Engineer: The target is an anti-sigma factor antagonist from Rhodocyclales: MSLDIARDDGQIRVRFSDELNIYTAAAVKDALLALPADGTPCRLDLGDVIEIDCAGLQVVLAALRSLPASTLEACSTPVRDCFALCGLDALLPAAPTSSGAQ

The starting binder is a nanobody: QVQLVESGGGLVQPGRSLRLSCAASGYTYNIGYMAWYRQAPGKQRELVASINILLAAYYADSVKGRFTISRDNGKNTVYLQMNSLKPEDTAVYYCNVNGDDYWGQGTQVTVSS

Predicted complex (target, then binder):
């Protein structure tokens, strides 16, 4: 599991890679809880997540609940399928296109 | 084309209330993050309140307990209920979507006796 956190133009970008599951969830949660909850925009990029389970989903939801300026910027197919299975489709961003964040 | 239209500002006496609205058009999906900023003359634009898709809300210390942010996810519209207004709340208020560097005209709020 790779977690890349960058600060750019007064925003925080968090890129998740590889597995977001029961084995990685605690470390990812700890890293996200260290982020400021001070209204700084925080974009959560799940576009490179190849596997997610219930523990991983709970971490994403906890992040959205605790970081009021957070958004889901991108979601990979496994992530989108997990949200859909759990009835949370309304939280998903638009399907990815060739253009990144602008 | 994306468009942000703020409304609801005005001139009011201290202690009164105003409700601001911002409609975000040109989006074809739910907006994850909406916020209100304000800018007084000669000051930097500052975050007033934010709300995300799960309705988690943040408030600047200067407005906690007086202002309430809300949103209608079906309409991509964010609101700011401003109670117990003070002269220090005088500013142009802007809404913002997803932290983008795109700003509309804003709506003027003036609190004066």
């Amino acid at each position: 599991m790779s977690l890349d956190i960058a600060r750019d133009d007064g925003q925080i970008r968090v890129r998740f890679s590889d597995e977001l599951n029961i084995y990685t969830a605690a470390a990812v949660k700890d890293a996200l809880l260290a982020l400021p909850a001070d209204g700084t925009p925080c974009r959560l990029d799940l576009g490179d997540v190849i596997e997610i389970d219930c523990a991983g989903l709970q971490v994403v939801l906890a992040a959205l609940r605790s970081l009021p300026a957070s958004t889901l910027e991108a979601c990979s197919t496994p992530v989108r399928d997990c949200f859909a299975l759990c009835g949370l489709d309304a939280l998903l961003p638009a399907a990815p296109t060739s253009s990144g964040a602008q | 084309q994306v468009q942000l239209v703020e409304s609801g500002g005005g001139l009011v006496q201290p202690g009164r209330s105003l409700r601001l609205s911002c409609a975000a058009s040109g989006y074809t999906y739910n907006i994850g993050y909406m916020a209100w900023y304000r800018q007084a003359p000669g000051k930097q634009r500052e975050l007033v309140a934010s709300i995300n898709i799960l309705l988690a809300a943040y408030y600047a210390d200067s407005v906690k307990g007086r202002f309430t942010i809300s949103r209608d996810n079906g309409k991509n519209t964010v609101y700011l209920q401003m109670n117990s207004l003070k002269p220090e709340d005088t500013a142009v208020y802007y809404c913002n979507v997803n932290g983008d560097d795109y700003w509309g005209q804003g709506t003027q709020v003036t609190v004066s006796s």

Where do they meet?

Analyst: Numbering sequentially along each chain, the binder's CDR2 covers a hydrophobic helical patch at target Leu64 and Leu91, plus loops around Pro68 and Asp38. CDR1 reaches target Ala69, Thr71, Ala90 and Ala94, and CDR3 meets target Gln11. All structures and effects here come from comparing computed predictions, not from measurement.

Engineer: What does Leu54Met do in the binder's CDR2?

Analyst: It leaves predicted binding about the same, so the parent stays. Like leucine, methionine rests against target Leu64 and Leu91, and its added contact with Arg65 brings no evident benefit.

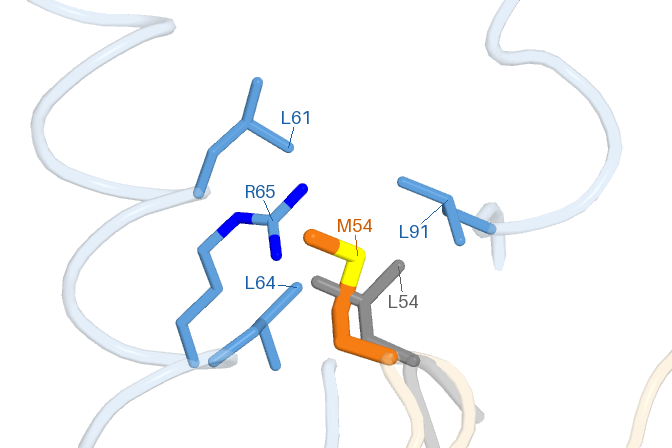
Leu54Met, old side chain gray and new orange, with target Leu61, Leu64, Arg65 and Leu91 in blue. The close-ups each come from a single predicted structure, whose polar contacts are dashed; only those that persist from model to model count as bonds in the text.

Engineer: And Ser50Val, also in CDR2?

Analyst: This is predicted to boost binding and becomes the parent. Serine only grazes target Pro68 and Ala69, whereas valine sits against both. That nonpolar fit probably outweighs the loss of a backbone hydrogen bond between binder Asn52 and target Pro68.

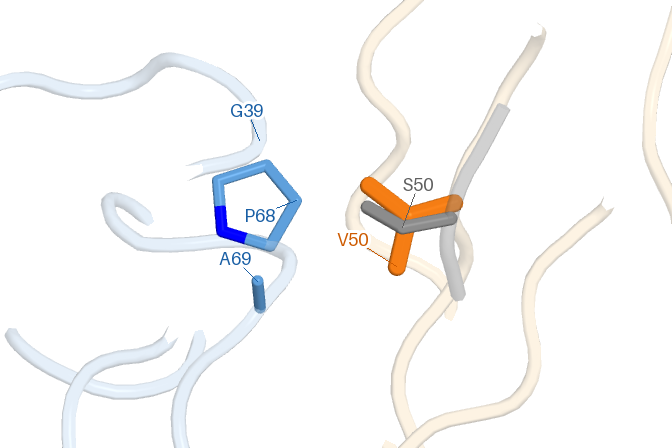
Ser50Val beside target Gly39, Pro68 and Ala69.

Engineer: What about Tyr29Lys/Ile53Leu, spanning CDR1 and CDR2?

Analyst: Predicted binding hardly changes, and neither substitution is kept. Lysine retains tyrosine's contact with target Ala94, and leucine replaces isoleucine against target Leu91. Binder Asn52 loses its hydrogen bond to the target's Leu67 backbone at no apparent net cost.

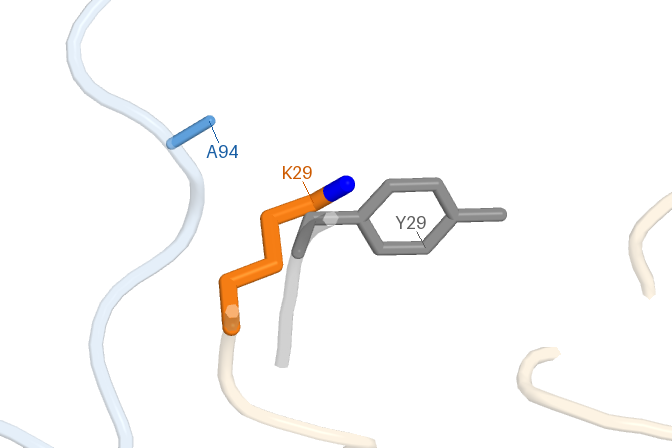
Tyr29Lys beside target Ala94.

Engineer: How does Asn30Asp/Asn52Trp fare?

Analyst: It is predicted to diminish binding sharply. In the parent, Asn30 hydrogen-bonds to the target backbone at Ala90 and Leu92, and Asn52 does so at Leu64 and Leu67. The variant cannot be placed reliably. Added charge or bulk could be responsible, but their effects are inseparable here.

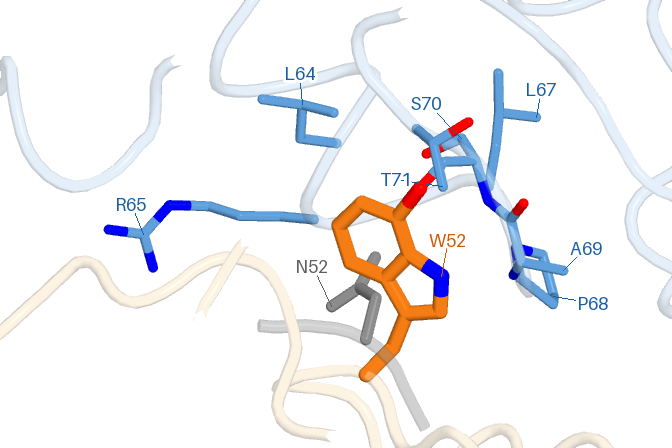
Asn52Trp with target Leu64, Leu67, Pro68 and their neighbours.

Engineer: What happens with Ile53His?

Analyst: Histidine is predicted to diminish binding. It still touches target Leu91, but a polar ring probably suits that hydrocarbon less than isoleucine does. Binder Asn52 also loses its bond to target Leu67, though that loss was tolerated earlier.

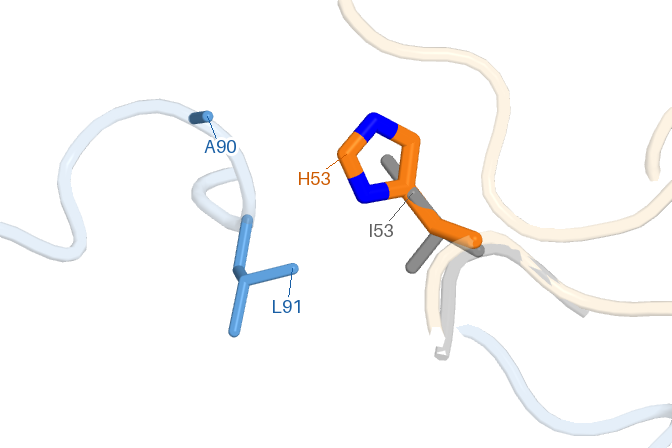
Ile53His near target Ala90 and Leu91.

Engineer: And Asn52Leu?

Analyst: This substitution alone is predicted to diminish binding greatly, leaving no dependable pose. Asparagine lies against target Pro68 while bonding to the backbone nearby. Leucine is similar in size but has no side-chain hydrogen bonding, which suggests that the amide matters.

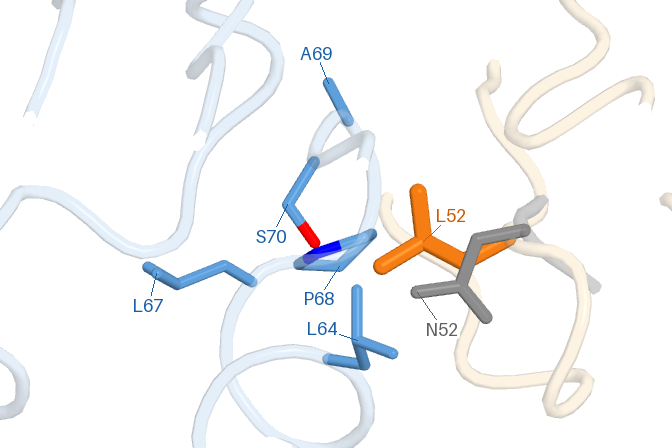
Asn52Leu overlaid on the parent's pose, near target Leu64, Leu67 and Pro68.

Engineer: What does Leu54Glu/Tyr58His do in CDR2?

Analyst: The pair is predicted to diminish binding severely. Glutamate forms a salt bridge with target Arg65 but gives up leucine's contacts with Leu64 and Leu91. Histidine keeps tyrosine's partners, target Asp38, Gly39 and Pro68. The salt bridge may not repay the lost hydrophobic contact, although histidine could share the blame.

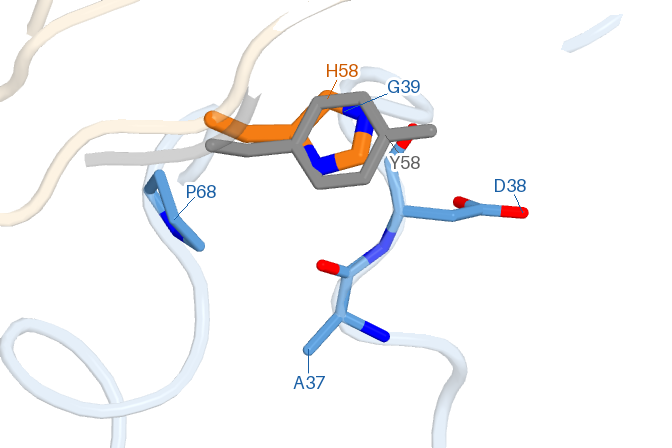
Tyr58His beside target Ala37, Asp38, Gly39 and Pro68.

Engineer: How about Asn30Leu/Tyr33Phe in CDR1?

Analyst: Together they are predicted to boost binding, and both enter the parent. Leucine gives up asparagine's hydrogen bonds and merely brushes target Ala90. Phenylalanine keeps target Ala69 and Thr71 and adds Pro41 and Ser70. Removing the hydroxyl may let the ring settle closer, but neither substitution can be credited alone.

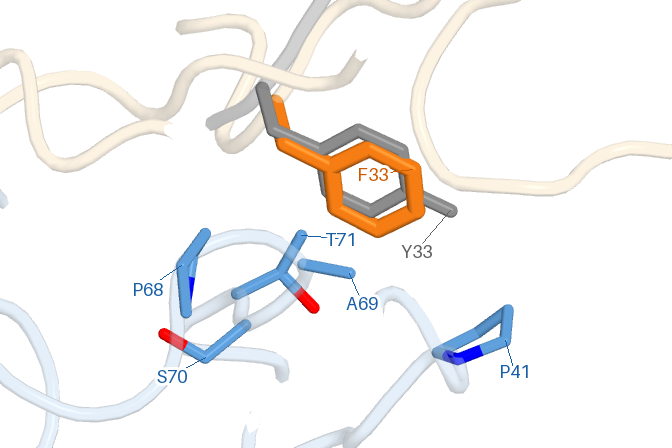
Tyr33Phe among target Pro41, Ala69, Ser70 and Thr71.

Engineer: What follows from Tyr58Lys?

Analyst: Lysine is predicted to diminish binding. It keeps target Asp38 and Pro68 and trades Gly39 for Ala37. Binder Tyr29 and Ile31 gain contacts with target Ala90 and Leu91, respectively, without compensating. A flat ring may fit these loops better than a flexible, charged chain.

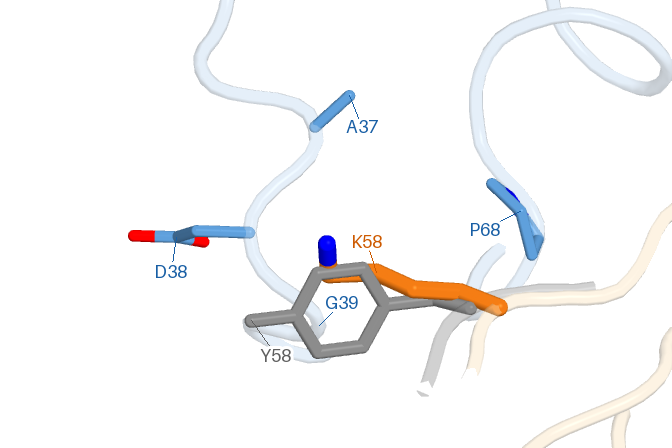
Tyr58Lys with target Ala37, Asp38, Gly39 and Pro68.

Engineer: And Ile51Tyr/Tyr58Ser, both in CDR2?

Analyst: This variant is predicted to diminish binding steeply, and its placement is uncertain. The parent's Ile51 scarcely reaches target Pro68, while its Tyr58 covers target Asp38, Gly39 and Pro68. Serine probably cannot span that surface, and the new tyrosine might distort CDR2.

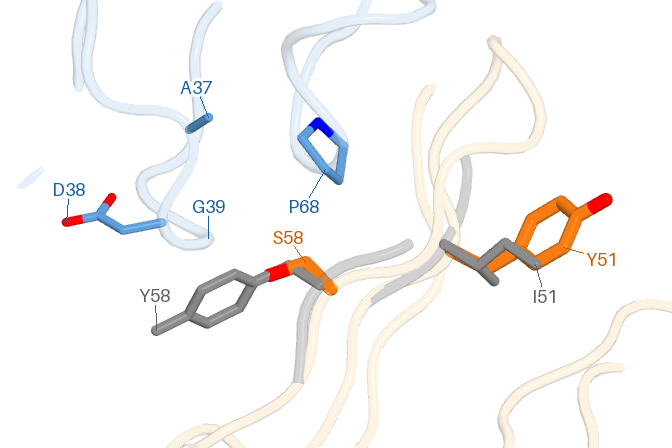
Ile51Tyr/Tyr58Ser overlaid on the parent's pose, near target Asp38, Gly39 and Pro68.

Engineer: What does Val50Ser do in this parent?

Analyst: Restoring serine is predicted to diminish binding strongly. Valine's close fit against target Pro68 and Ala69 gives way to glancing contact with those residues and Gly39. Both directions of this swap point to the value of nonpolar packing here.

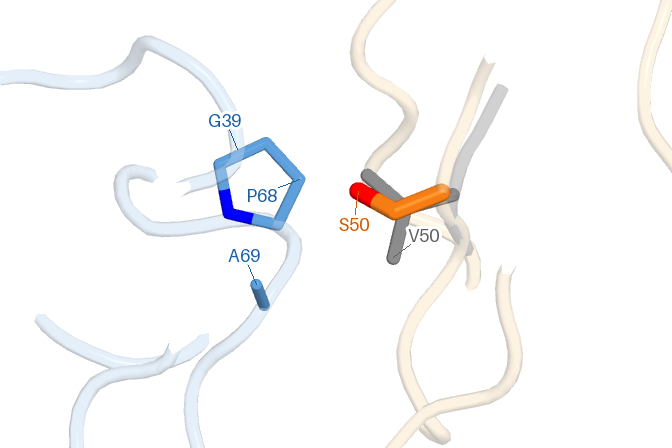
Val50Ser beside target Gly39, Pro68 and Ala69.

Engineer: How does Gly32Val/Phe33Tyr fare in CDR1?

Analyst: The combination is predicted to diminish binding. Valine leans on target Thr71, which glycine only skims, but tyrosine loses phenylalanine's contact with target Pro41. Hydrogen bonds from binder Asn52 to target Leu67 and from the binder's Asn98 backbone to target Arg43 also disappear. This fits a preference for phenylalanine without isolating it.

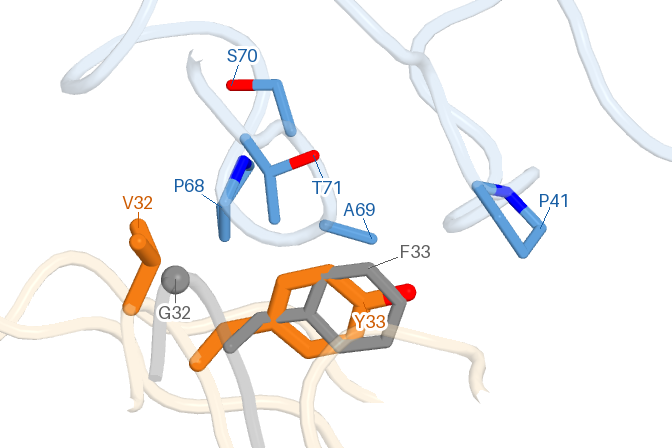
Gly32Val/Phe33Tyr with target Pro41, Ala69, Ser70 and Thr71.

Engineer: What about Leu54Phe/Ala56Leu in CDR2?

Analyst: Enlarging both is predicted to diminish binding. Phenylalanine keeps target Leu64 but exchanges Leu91 for Arg65. At binder position 56, leucine keeps target Pro68 but shifts from Arg65 to Ser66. The extra bulk may spoil the fit over the hydrophobic patch.

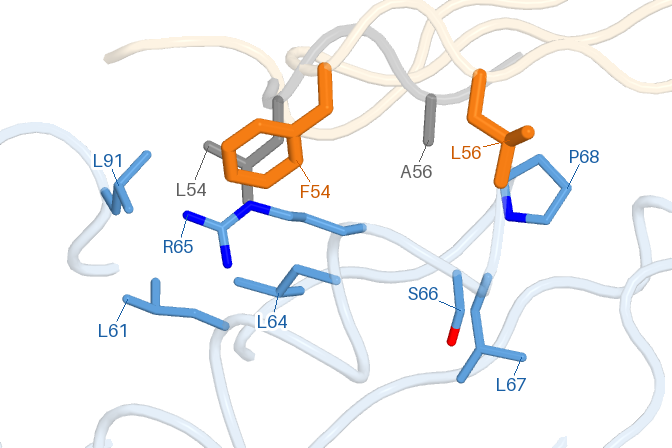
Leu54Phe/Ala56Leu among target Leu64, Arg65, Ser66, Pro68 and Leu91.

Engineer: And Asn52Glu/Gly99Asn, in CDR2 and CDR3?

Analyst: They are predicted to diminish binding drastically, and no trustworthy pose emerges. The parent's Gly99 only skirts target Gln11, Pro41 and Arg43. Losing binder Asn52 is the likelier cause, since charged glutamate cannot donate hydrogen bonds to the target backbone, but replacing glycine may contribute.

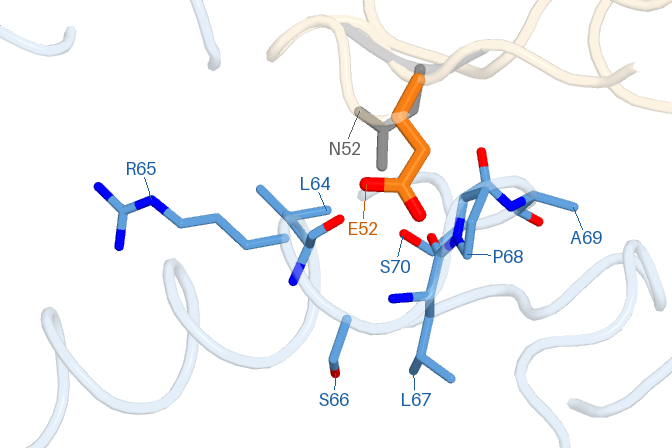
Asn52Glu overlaid on the parent's pose, near target Leu64, Leu67 and Pro68.

Engineer: What happens with Gly32Tyr?

Analyst: Tyrosine is predicted to boost binding and joins the parent. Glycine makes little contact with target Ser70 and Thr71, whereas tyrosine lies against Thr71, Leu72 and Leu91 and hydrogen-bonds to the Leu91 backbone. It appears to fill unused space, outweighing the loss of binder Asn52's bond to target Leu67.

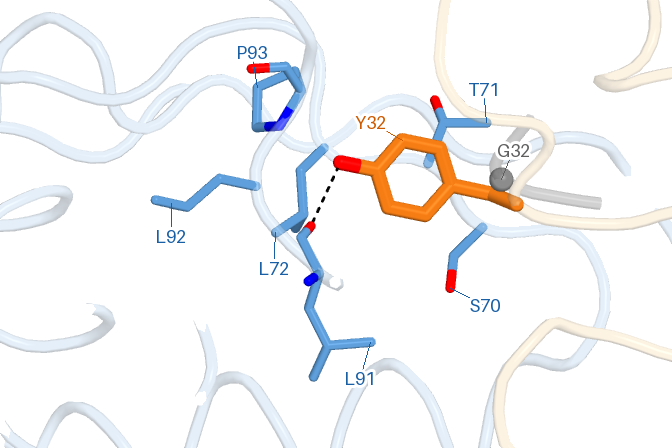
Gly32Tyr among target Ser70, Thr71, Leu72 and Leu91.

Engineer: How about Ile53Trp?

Analyst: It is predicted to diminish binding greatly. Tryptophan keeps target Leu91 and adds Leu64, but binder Leu54 loses both, and binder Phe33 loses target Ser70. The large ring seems to displace its neighbour from the patch.

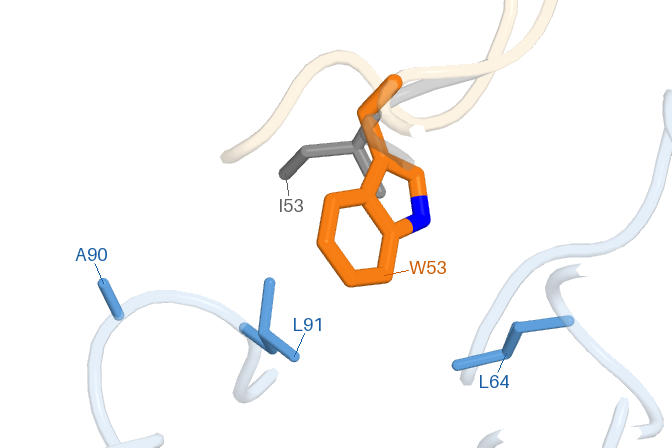
Ile53Trp near target Leu64, Ala90 and Leu91.

Engineer: Which design is best overall?

Analyst: The one carrying Asn30Leu/Gly32Tyr/Tyr33Phe/Ser50Val, which has a confidently modelled interface and is predicted to bind far better than the start: QVQLVESGGGLVQPGRSLRLSCAASGYTYLIYFMAWYRQAPGKQRELVAVINILLAAYYADSVKGRFTISRDNGKNTVYLQMNSLKPEDTAVYYCNVNGDDYWGQGTQVTVSS

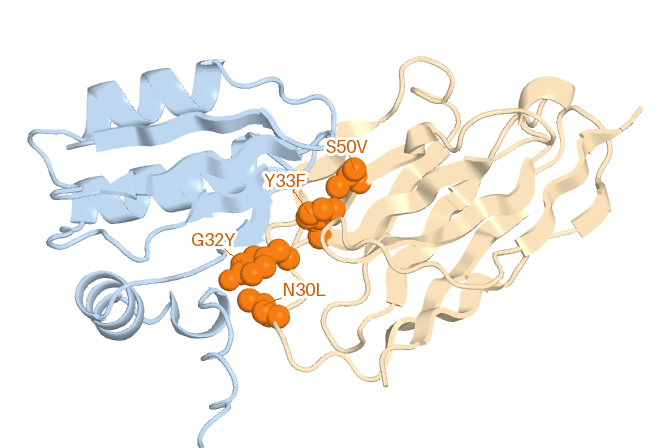
The final complex, target pale blue and binder pale orange, with side chains that differ from the start as orange spheres.

Engineer: So what does this target want from a binder?

Analyst: The predictions favor close nonpolar packing combined with hydrogen bonds to the target backbone. In CDR2, that means Asn52 bonding to the stretch from target Leu64 to Pro68, with binder Val50 against target Pro68 and Ala69, and binder Tyr58 across target Asp38, Gly39 and Pro68. Binder positions 53 and 54 suit medium-sized hydrophobic side chains, such as isoleucine and leucine, over target Leu91 and Leu64.

In CDR1, they favor Tyr32, which links the target's Thr71 strand to Leu91. Binder Phe33 also appears to suit the surface around target Pro41, though its gain comes together with binder Leu30.

They argue against replacing binder Asn52 or Tyr58, returning position 50 to serine, or putting polar or bulky aromatic side chains at 53 and probably 54. A new salt bridge or larger ring is not expected to help if it costs the existing hydrophobic fit.